Biochemist: The target is an SSCRP protein from leotiomyceta, or possibly one domain of it: MKTFTITTSLALLVATISAAPSSKRQFDVSVTFNGADGASYFQAFPADDSVQPITNPLSVSSISSPGGGFCSFFGADGSETVVIGDETSIVAPPQVQVSGSCQTE

The starting binder is this nanobody: QVQLVESGGGLVQAGGSLRLSCVVSGSVSSHNIHGWYRQAPGKQRELVAAITSGGKTAYVDSVKGRFTISKDNAKKTVYLQMNSLKPEDTADYFCNLNEGPSLSSKVWGQGTQVTVSS

The predicted pose of the binder on its target:
Amino acid sequence: MKTFTITTSLALLVATISAAPSSKRQFDVSVTFNGADGASYFQAFPADDSVQPITNPLSVSSISSPGGGFCSFFGADGSETVVIGDETSIVAPPQVQVSGSCQTE
Amino acid sequence: QVQLVESGGGLVQAGGSLRLSCVVSGSVSSHNIHGWYRQAPGKQRELVAAITSGGKTAYVDSVKGRFTISKDNAKKTVYLQMNSLKPEDTADYFCNLNEGPSLSSKVWGQGTQVTVSS
Repeated sequence: MKTFTITTSLALLVATISAAPSSKRQFDVSVTFNGADGASYFQAFPADDSVQPITNPLSVSSISSPGGGFCSFFGADGSETVVIGDETSIVAPPQVQVSGSCQTE
Repeated sequence: QVQLVESGGGLVQAGGSLRLSCVVSGSVSSHNIHGWYRQAPGKQRELVAAITSGGKTAYVDSVKGRFTISKDNAKKTVYLQMNSLKPEDTADYFCNLNEGPSLSSKVWGQGTQVTVSS
């Protein structure tokens, strides 16, 4: 005689935010780096103007932001890219990116 | 070492104009991004406008159409022309320089105060 095992008492864990959110909450800007032939990667940048290294070796031809941030990027060959809000900016010539920072818009 | 000195701040009535200047001294790499930032009391510093070494500009939405960033390479000066000023533009304004390819070379000026009265 087999009893059906209750697999889940899914009490919804809405306790992900049990601590009071503070006014110091920082947004992450999820930036997409586009290369040739549909290749891409993304990296999150805290919107606090901190410098973040970029170590992905893909040669990047454009950079896209979903909005909410004001971001700057430098490439290994000297490219200078600024992306504000929900836009895509060209990296010319295409090159590996090595550092970036974002701030809230 | 690179140094940035801002000037041109002051008290102005709403609807007025100011031009901020940022004089750059020292050797600057050919690949750089200049920015104007502002910080109002009790707020985080925010980027207002940026200009690349190639002359491309970008602005936050709150200043588009009112502020213009420009540079004069011969005078080693970056400008922020601020028109149609509003009380909410009241802040300390800072010039910034980021040199590539590493952003570890971020340099800040000491700031110039802009106060817009209503």

Where do they meet, numbering each chain sequentially?

Structural biologist: Mostly along the target's strands. Its F70, F74, V82 and I84 offer hydrophobic surface to binder residues including I33, L47, A50 and A58. Target E80 takes hydrogen bonds from the binder's CDR1 and CDR2 loops, and target D49 forms a salt bridge with K106 in CDR3. All structures and binding effects here are computed predictions, not experimental findings.

Biochemist: What does L103→F do in the binder's CDR3?

Structural biologist: The mutant is predicted to bind more weakly than the starting design, which remains our baseline. Leucine rests against target V51, F74, S99 and G100. A rigid ring may fit there less well, but the mutant has no reliable pose to confirm that.

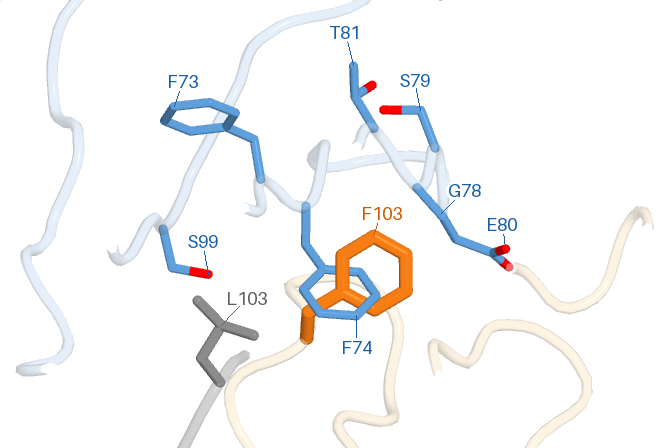
L103→F overlaid on the baseline pose near target F74, E80 and S99, with the old side chain gray, the new one orange and target residues blue. Each close-up shows one of several predicted models, with close polar atoms joined by dashes; a bond that most other predictions lack is treated as absent in the text.

Biochemist: And N32→F, in CDR1?

Structural biologist: It is inferior by the score. N32 hydrogen-bonds to target E80 through its backbone, which phenylalanine could also do. With the mutant's placement uncertain, the contacts don't explain the loss.

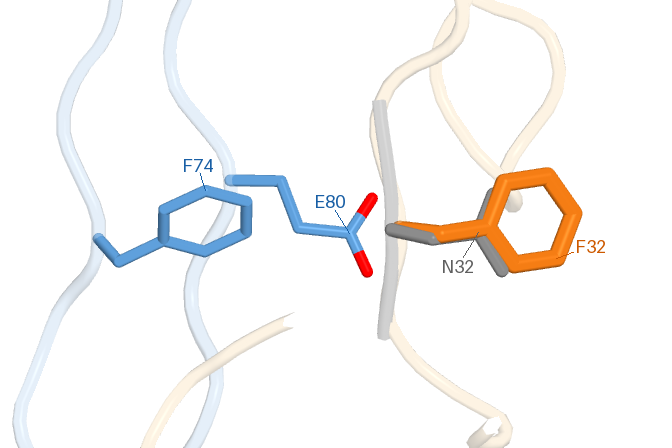
N32→F overlaid on the baseline pose, beside target F74 and E80.

Biochemist: What about its neighbor, I33→Y?

Structural biologist: That is predicted to destabilize the complex greatly. Isoleucine nestles among target F74, E80 and V82, and no dependable pose emerges with tyrosine. The space probably suits a compact hydrophobic group better than a long ring with a polar tip.

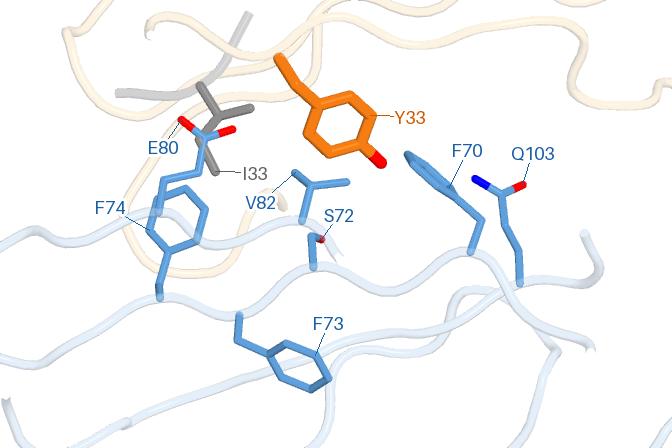
I33→Y with target residues including F74, E80 and V82.

Biochemist: How does A58→V in CDR2 fare?

Structural biologist: It is predicted to bind more tightly and becomes the baseline. Alanine touches only target I84, whereas valine also reaches V82, plausibly burying more hydrophobic surface. The pose shifts too, and binder K106 loses its hydrogen bond to the backbone of target D49.

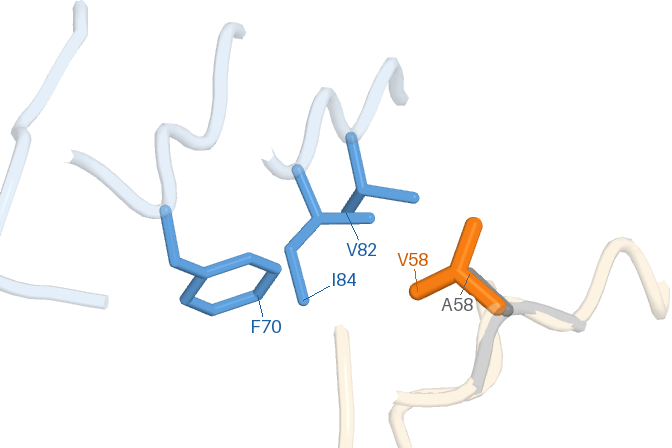
A58→V near target F70, V82 and I84, with the previous binder overlaid on the new pose.

Biochemist: With V58 in place, what does I33→Y do?

Structural biologist: It is far inferior by the score again, and cannot be placed with confidence. I33 still lies against target F74, E80 and V82, so the shift apparently opens no room for tyrosine.

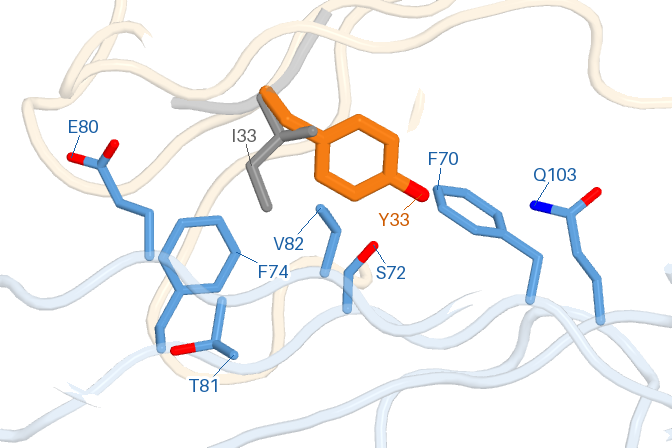
I33→Y overlaid on the baseline pose, among target F74, E80 and V82.

Biochemist: What happens with K106→I in CDR3?

Structural biologist: Predicted binding is essentially unchanged, so lysine stays. Isoleucine gives up the salt bridge to target D49 and the hydrogen bond to target S101, and only grazes D49. Those polar contacts seem to add little in this baseline, perhaps because forming them means shedding water.

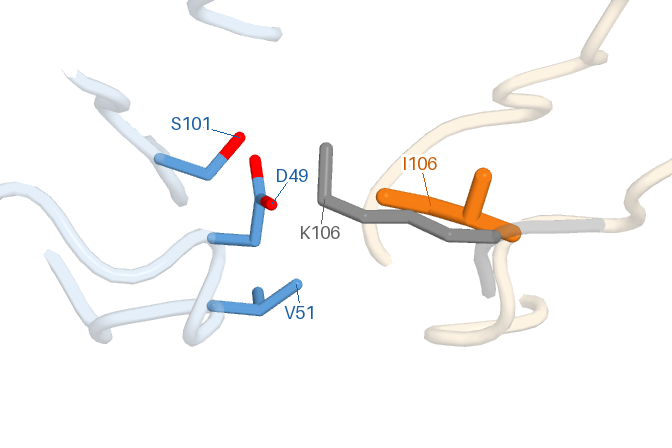
K106→I beside target D49, V51 and S101.

Biochemist: And T52→D/K106→Y, spanning CDR2 and CDR3?

Structural biologist: The pair is predicted to bind far more weakly, with no trustworthy pose. T52 sits against target E80 and V82, so aspartate could bring like charges together, while tyrosine removes the salt bridge to target D49. Neither edit can be blamed alone.

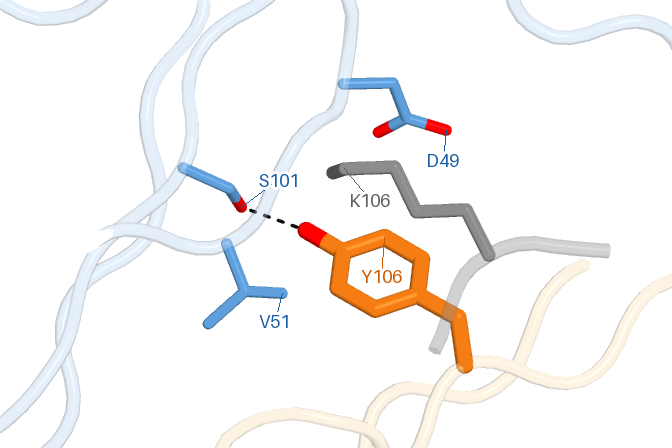
K106→Y, from the paired edits, with target D49, V51 and S101.

Biochemist: What about K106→R?

Structural biologist: It is about level by the score and is not carried forward. Arginine keeps the positive charge and reproduces lysine's contacts with target D49 and S101. Binder K56 gains a hydrogen bond to target S89, without evident benefit.

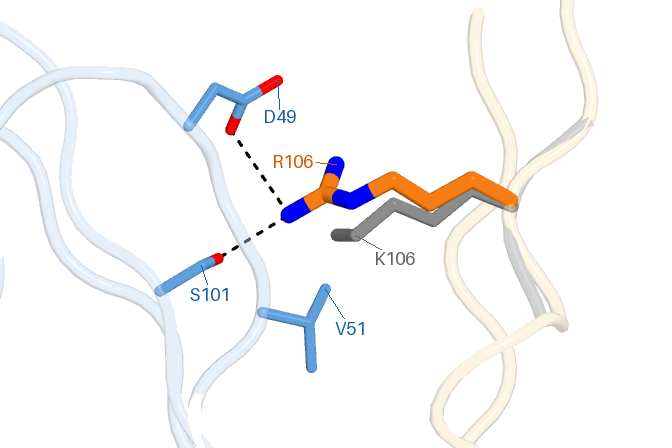
K106→R near target D49, V51 and S101, with the baseline overlaid on the mutant's pose.

Biochemist: How about I33→Q/S104→Y, in CDR1 and CDR3?

Structural biologist: Together they are predicted to destabilize the complex severely, leaving the pose uncertain. S104 only brushes target V51, whereas I33 is seated against target F74, E80 and V82. I suspect a polar amide suits that largely hydrophobic spot poorly, though the tyrosine may contribute.

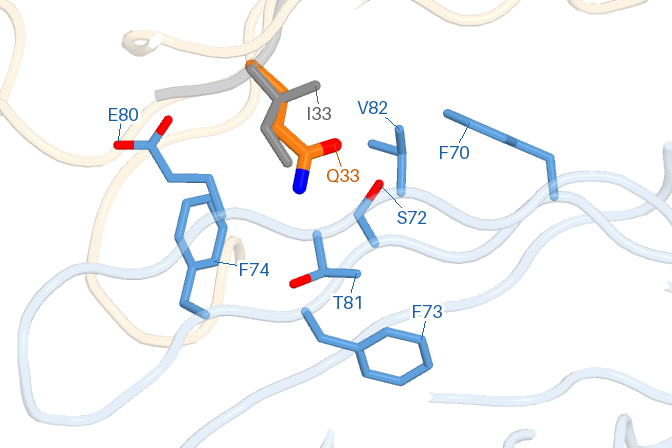
I33→Q overlaid on the baseline pose, near target F74, E80 and V82.

Biochemist: And S104→V by itself?

Structural biologist: Predicted binding hardly moves, and the baseline stands. Serine's glancing contact with target V51 gives way to no persistent contact, so valine seems to have nothing to pack against. The hydrogen bond from binder K56 to target S89 appears here too.

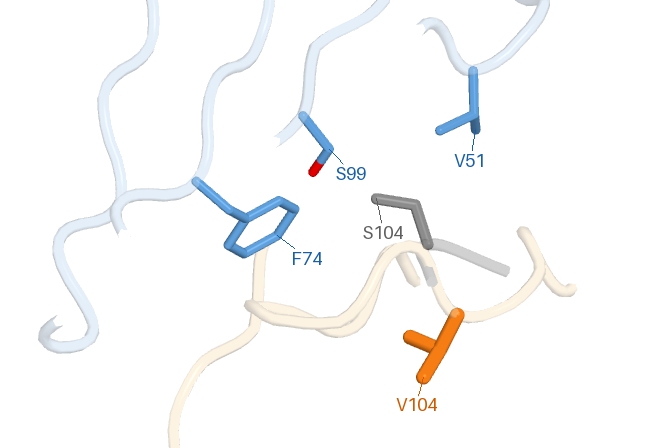
S104→V with target V51, F74 and S99.

Biochemist: What does A50→P do in CDR2?

Structural biologist: It roughly ties by the score, so alanine stays. Proline keeps target F70 and adds V82 and I84, while binder N32 gains a backbone hydrogen bond to target E80. However, binder V58 loses target V82, so the packing may be mostly redistributed.

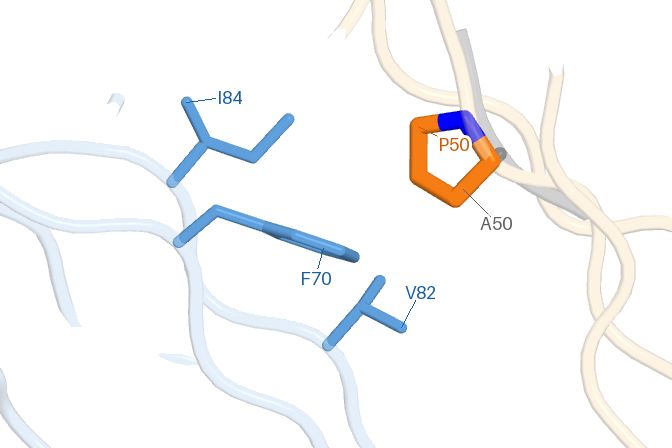
A50→P beside target F70, V82 and I84.

Biochemist: What comes of V58→F/K106→N?

Structural biologist: This mutant is predicted to bind more weakly, and its placement is unresolved. Phenylalanine may be too large for valine's spot on target V82 and I84, and asparagine cannot form a salt bridge with target D49. Their effects can't be separated.

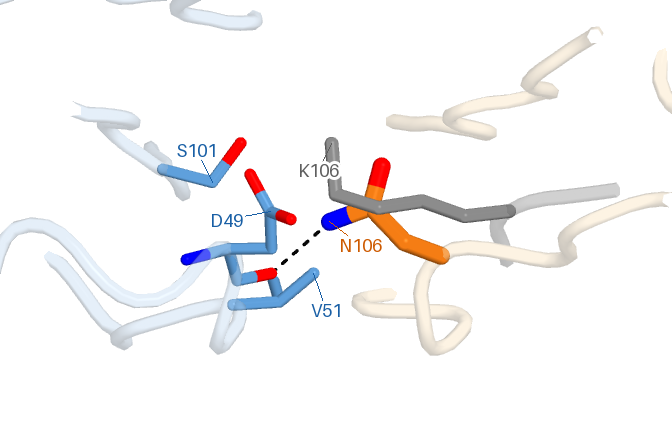
K106→N, from the paired edits, with target D49, V51 and S101.

Biochemist: And T52→W/K56→N, both in CDR2?

Structural biologist: That is far inferior by the score. K56 only skims target S89 and I90, while T52 lies against target E80 and V82, where tryptophan could cause crowding. That is an inference, since the edits come together and yield no reliable pose.

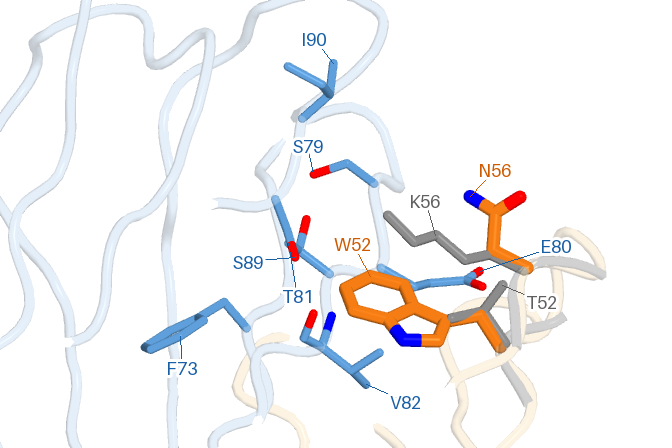
T52→W/K56→N overlaid on the baseline pose, near target E80, V82, S89 and I90.

Biochemist: How does N98→Y in CDR3 turn out?

Structural biologist: It is predicted to stabilize the complex and joins V58 in the baseline. Asparagine contacts only target F74. Tyrosine keeps that, extends over target V51, S72 and S101, and hydrogen-bonds to S99 and the backbone of G100. A ring with a hydroxyl seems well matched to this mixed hydrophobic and polar surface. Elsewhere, binder K56, V58 and K106 gain packing against target V82, F70 and V51, respectively, while binder L47 loses target I84.

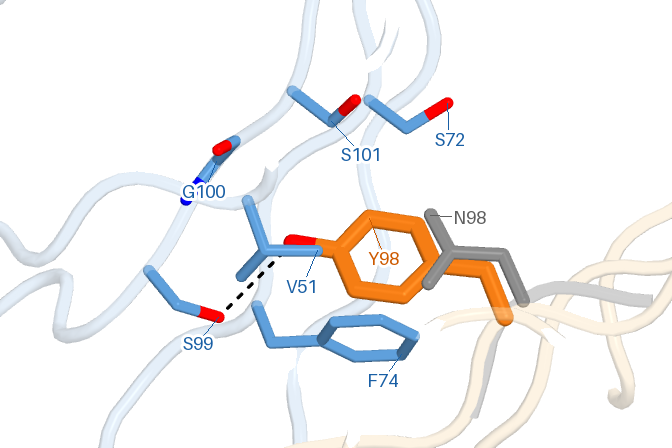
N98→Y with target V51, S72, F74, S99, G100 and S101.

Biochemist: What does K106→R do alongside Y98?

Structural biologist: Now it is predicted to bind more weakly. Arginine hydrogen-bonds to target S101 and the backbone of D49, but loses lysine's salt bridge and its packing on D49 and V51. Since binder Y98 also touches V51 and S101, there may be less room for arginine's broad tip than before.

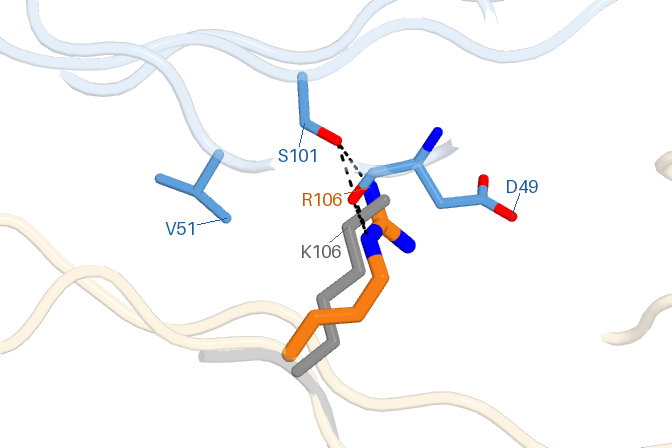
K106→R beside target D49, V51 and S101.

Biochemist: And H31→R/K56→L, in CDR1 and CDR2?

Structural biologist: The pair is predicted to destabilize the complex strongly. H31 fits against target G78 and E80, hydrogen-bonding to E80 and the G78 backbone, and K56 leans on target V82. Arginine may not reproduce histidine's geometry, but there is no dependable pose, and the leucine could matter too.

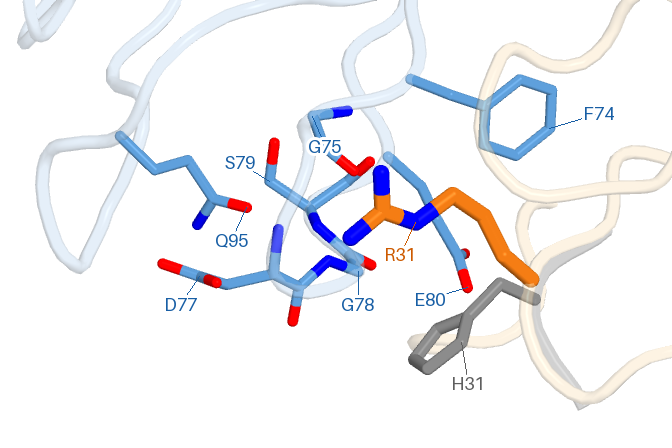
H31→R overlaid on the baseline pose, near target F74, G78 and E80.

Biochemist: What about K106→Q?

Structural biologist: It is far inferior by the score. Glutamine hydrogen-bonds to target S101 and the D49 backbone, but loses the salt bridge and the packing on D49 and V51. Arginine makes the same contacts in this baseline, so they don't explain the larger drop. Losing the positive charge near D49 might.

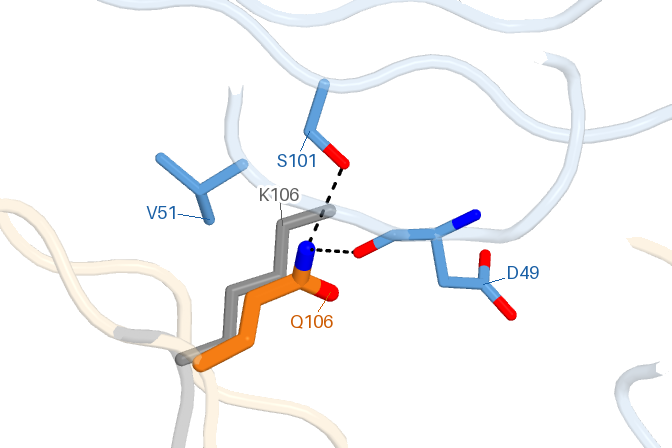
K106→Q with target D49, V51 and S101.

Biochemist: How does S53→M/E99→I fare, in CDR2 and CDR3?

Structural biologist: It is predicted to bind much more weakly, and no convincing pose emerges. S53 hydrogen-bonds to target E80 through both backbone and side chain, whereas binder E99 scarcely meets target F74. Losing serine's hydroxyl is a plausible cause, though that edit is not isolated.

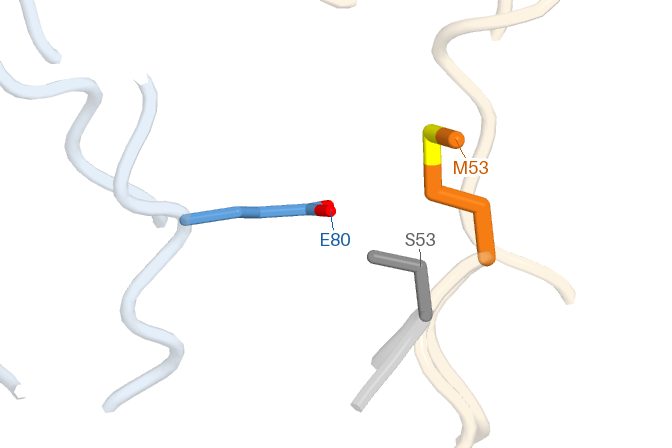
S53→M, from the paired edits, beside target E80.

Biochemist: And E99→D/P101→A, both in CDR3?

Structural biologist: This mutant is superior by the score and becomes the baseline. Aspartate, like glutamate, only grazes target F74. Proline lightly touches target F74, G75 and V98, and alanine makes no lasting contact. The gains appear elsewhere: binder G54 forms a backbone hydrogen bond to target E80, and binder L103 meets target P53. The loop may settle differently, but neither edit can take the credit alone.

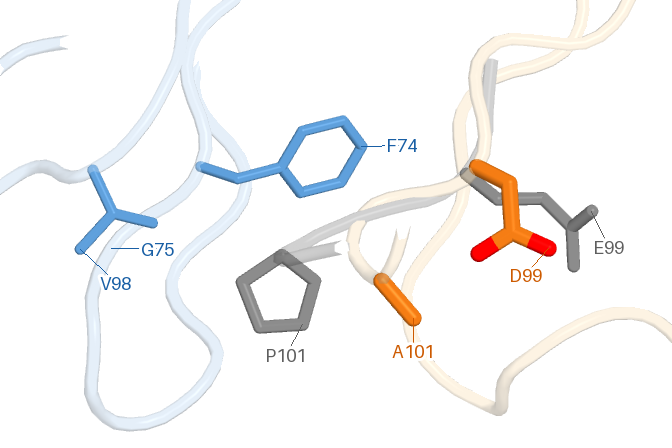
E99→D/P101→A with target F74, G75 and V98.

Biochemist: Which design comes out best overall?

Structural biologist: The one carrying A58→V/N98→Y/E99→D/P101→A. It is far superior to the start by the score, and its interface is predicted with confidence. Its sequence is: QVQLVESGGGLVQAGGSLRLSCVVSGSVSSHNIHGWYRQAPGKQRELVAAITSGGKTVYVDSVKGRFTISKDNAKKTVYLQMNSLKPEDTADYFCNLYDGASLSSKVWGQGTQVTVSS

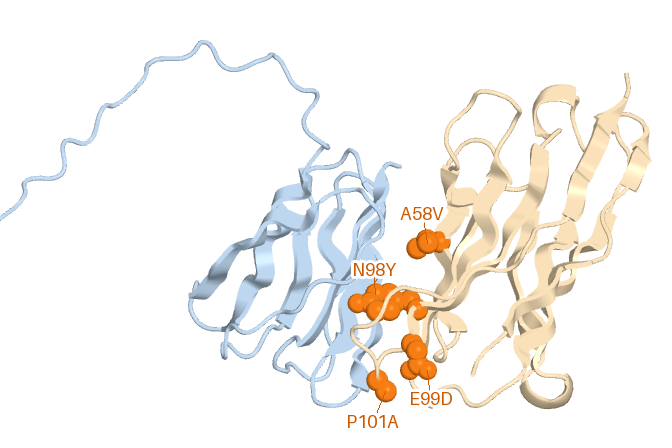
The whole final complex, with the target pale blue, the binder pale orange and side chains that differ from the start as orange spheres.

Biochemist: So what does this target want from a binder?

Structural biologist: The predictions favor compact hydrophobic side chains over target F70, F74, V82 and I84, supplied by binder I33, L47, A50 and V58. They favor tyrosine at binder position 98, combining broad packing with hydrogen bonds to target S99 and G100. Around target E80, the best design keeps H31 and the small T52, S53 and G54, which provide packing and hydrogen bonds. Framework Y37 meets target Q103. Once Y98 is present, lysine is preferred at 106 over arginine or glutamine, pairing with target D49 while lying along V51.

They disfavor tyrosine at binder position 33 and phenylalanine at 32 or 103. Bulky or acidic replacements near target E80 also look risky, as do glutamine at 33 and phenylalanine at 58, although that evidence comes from paired edits. Added size appears most useful where it reaches more target surface without displacing an existing partner or disturbing the hydrogen bonds around E80.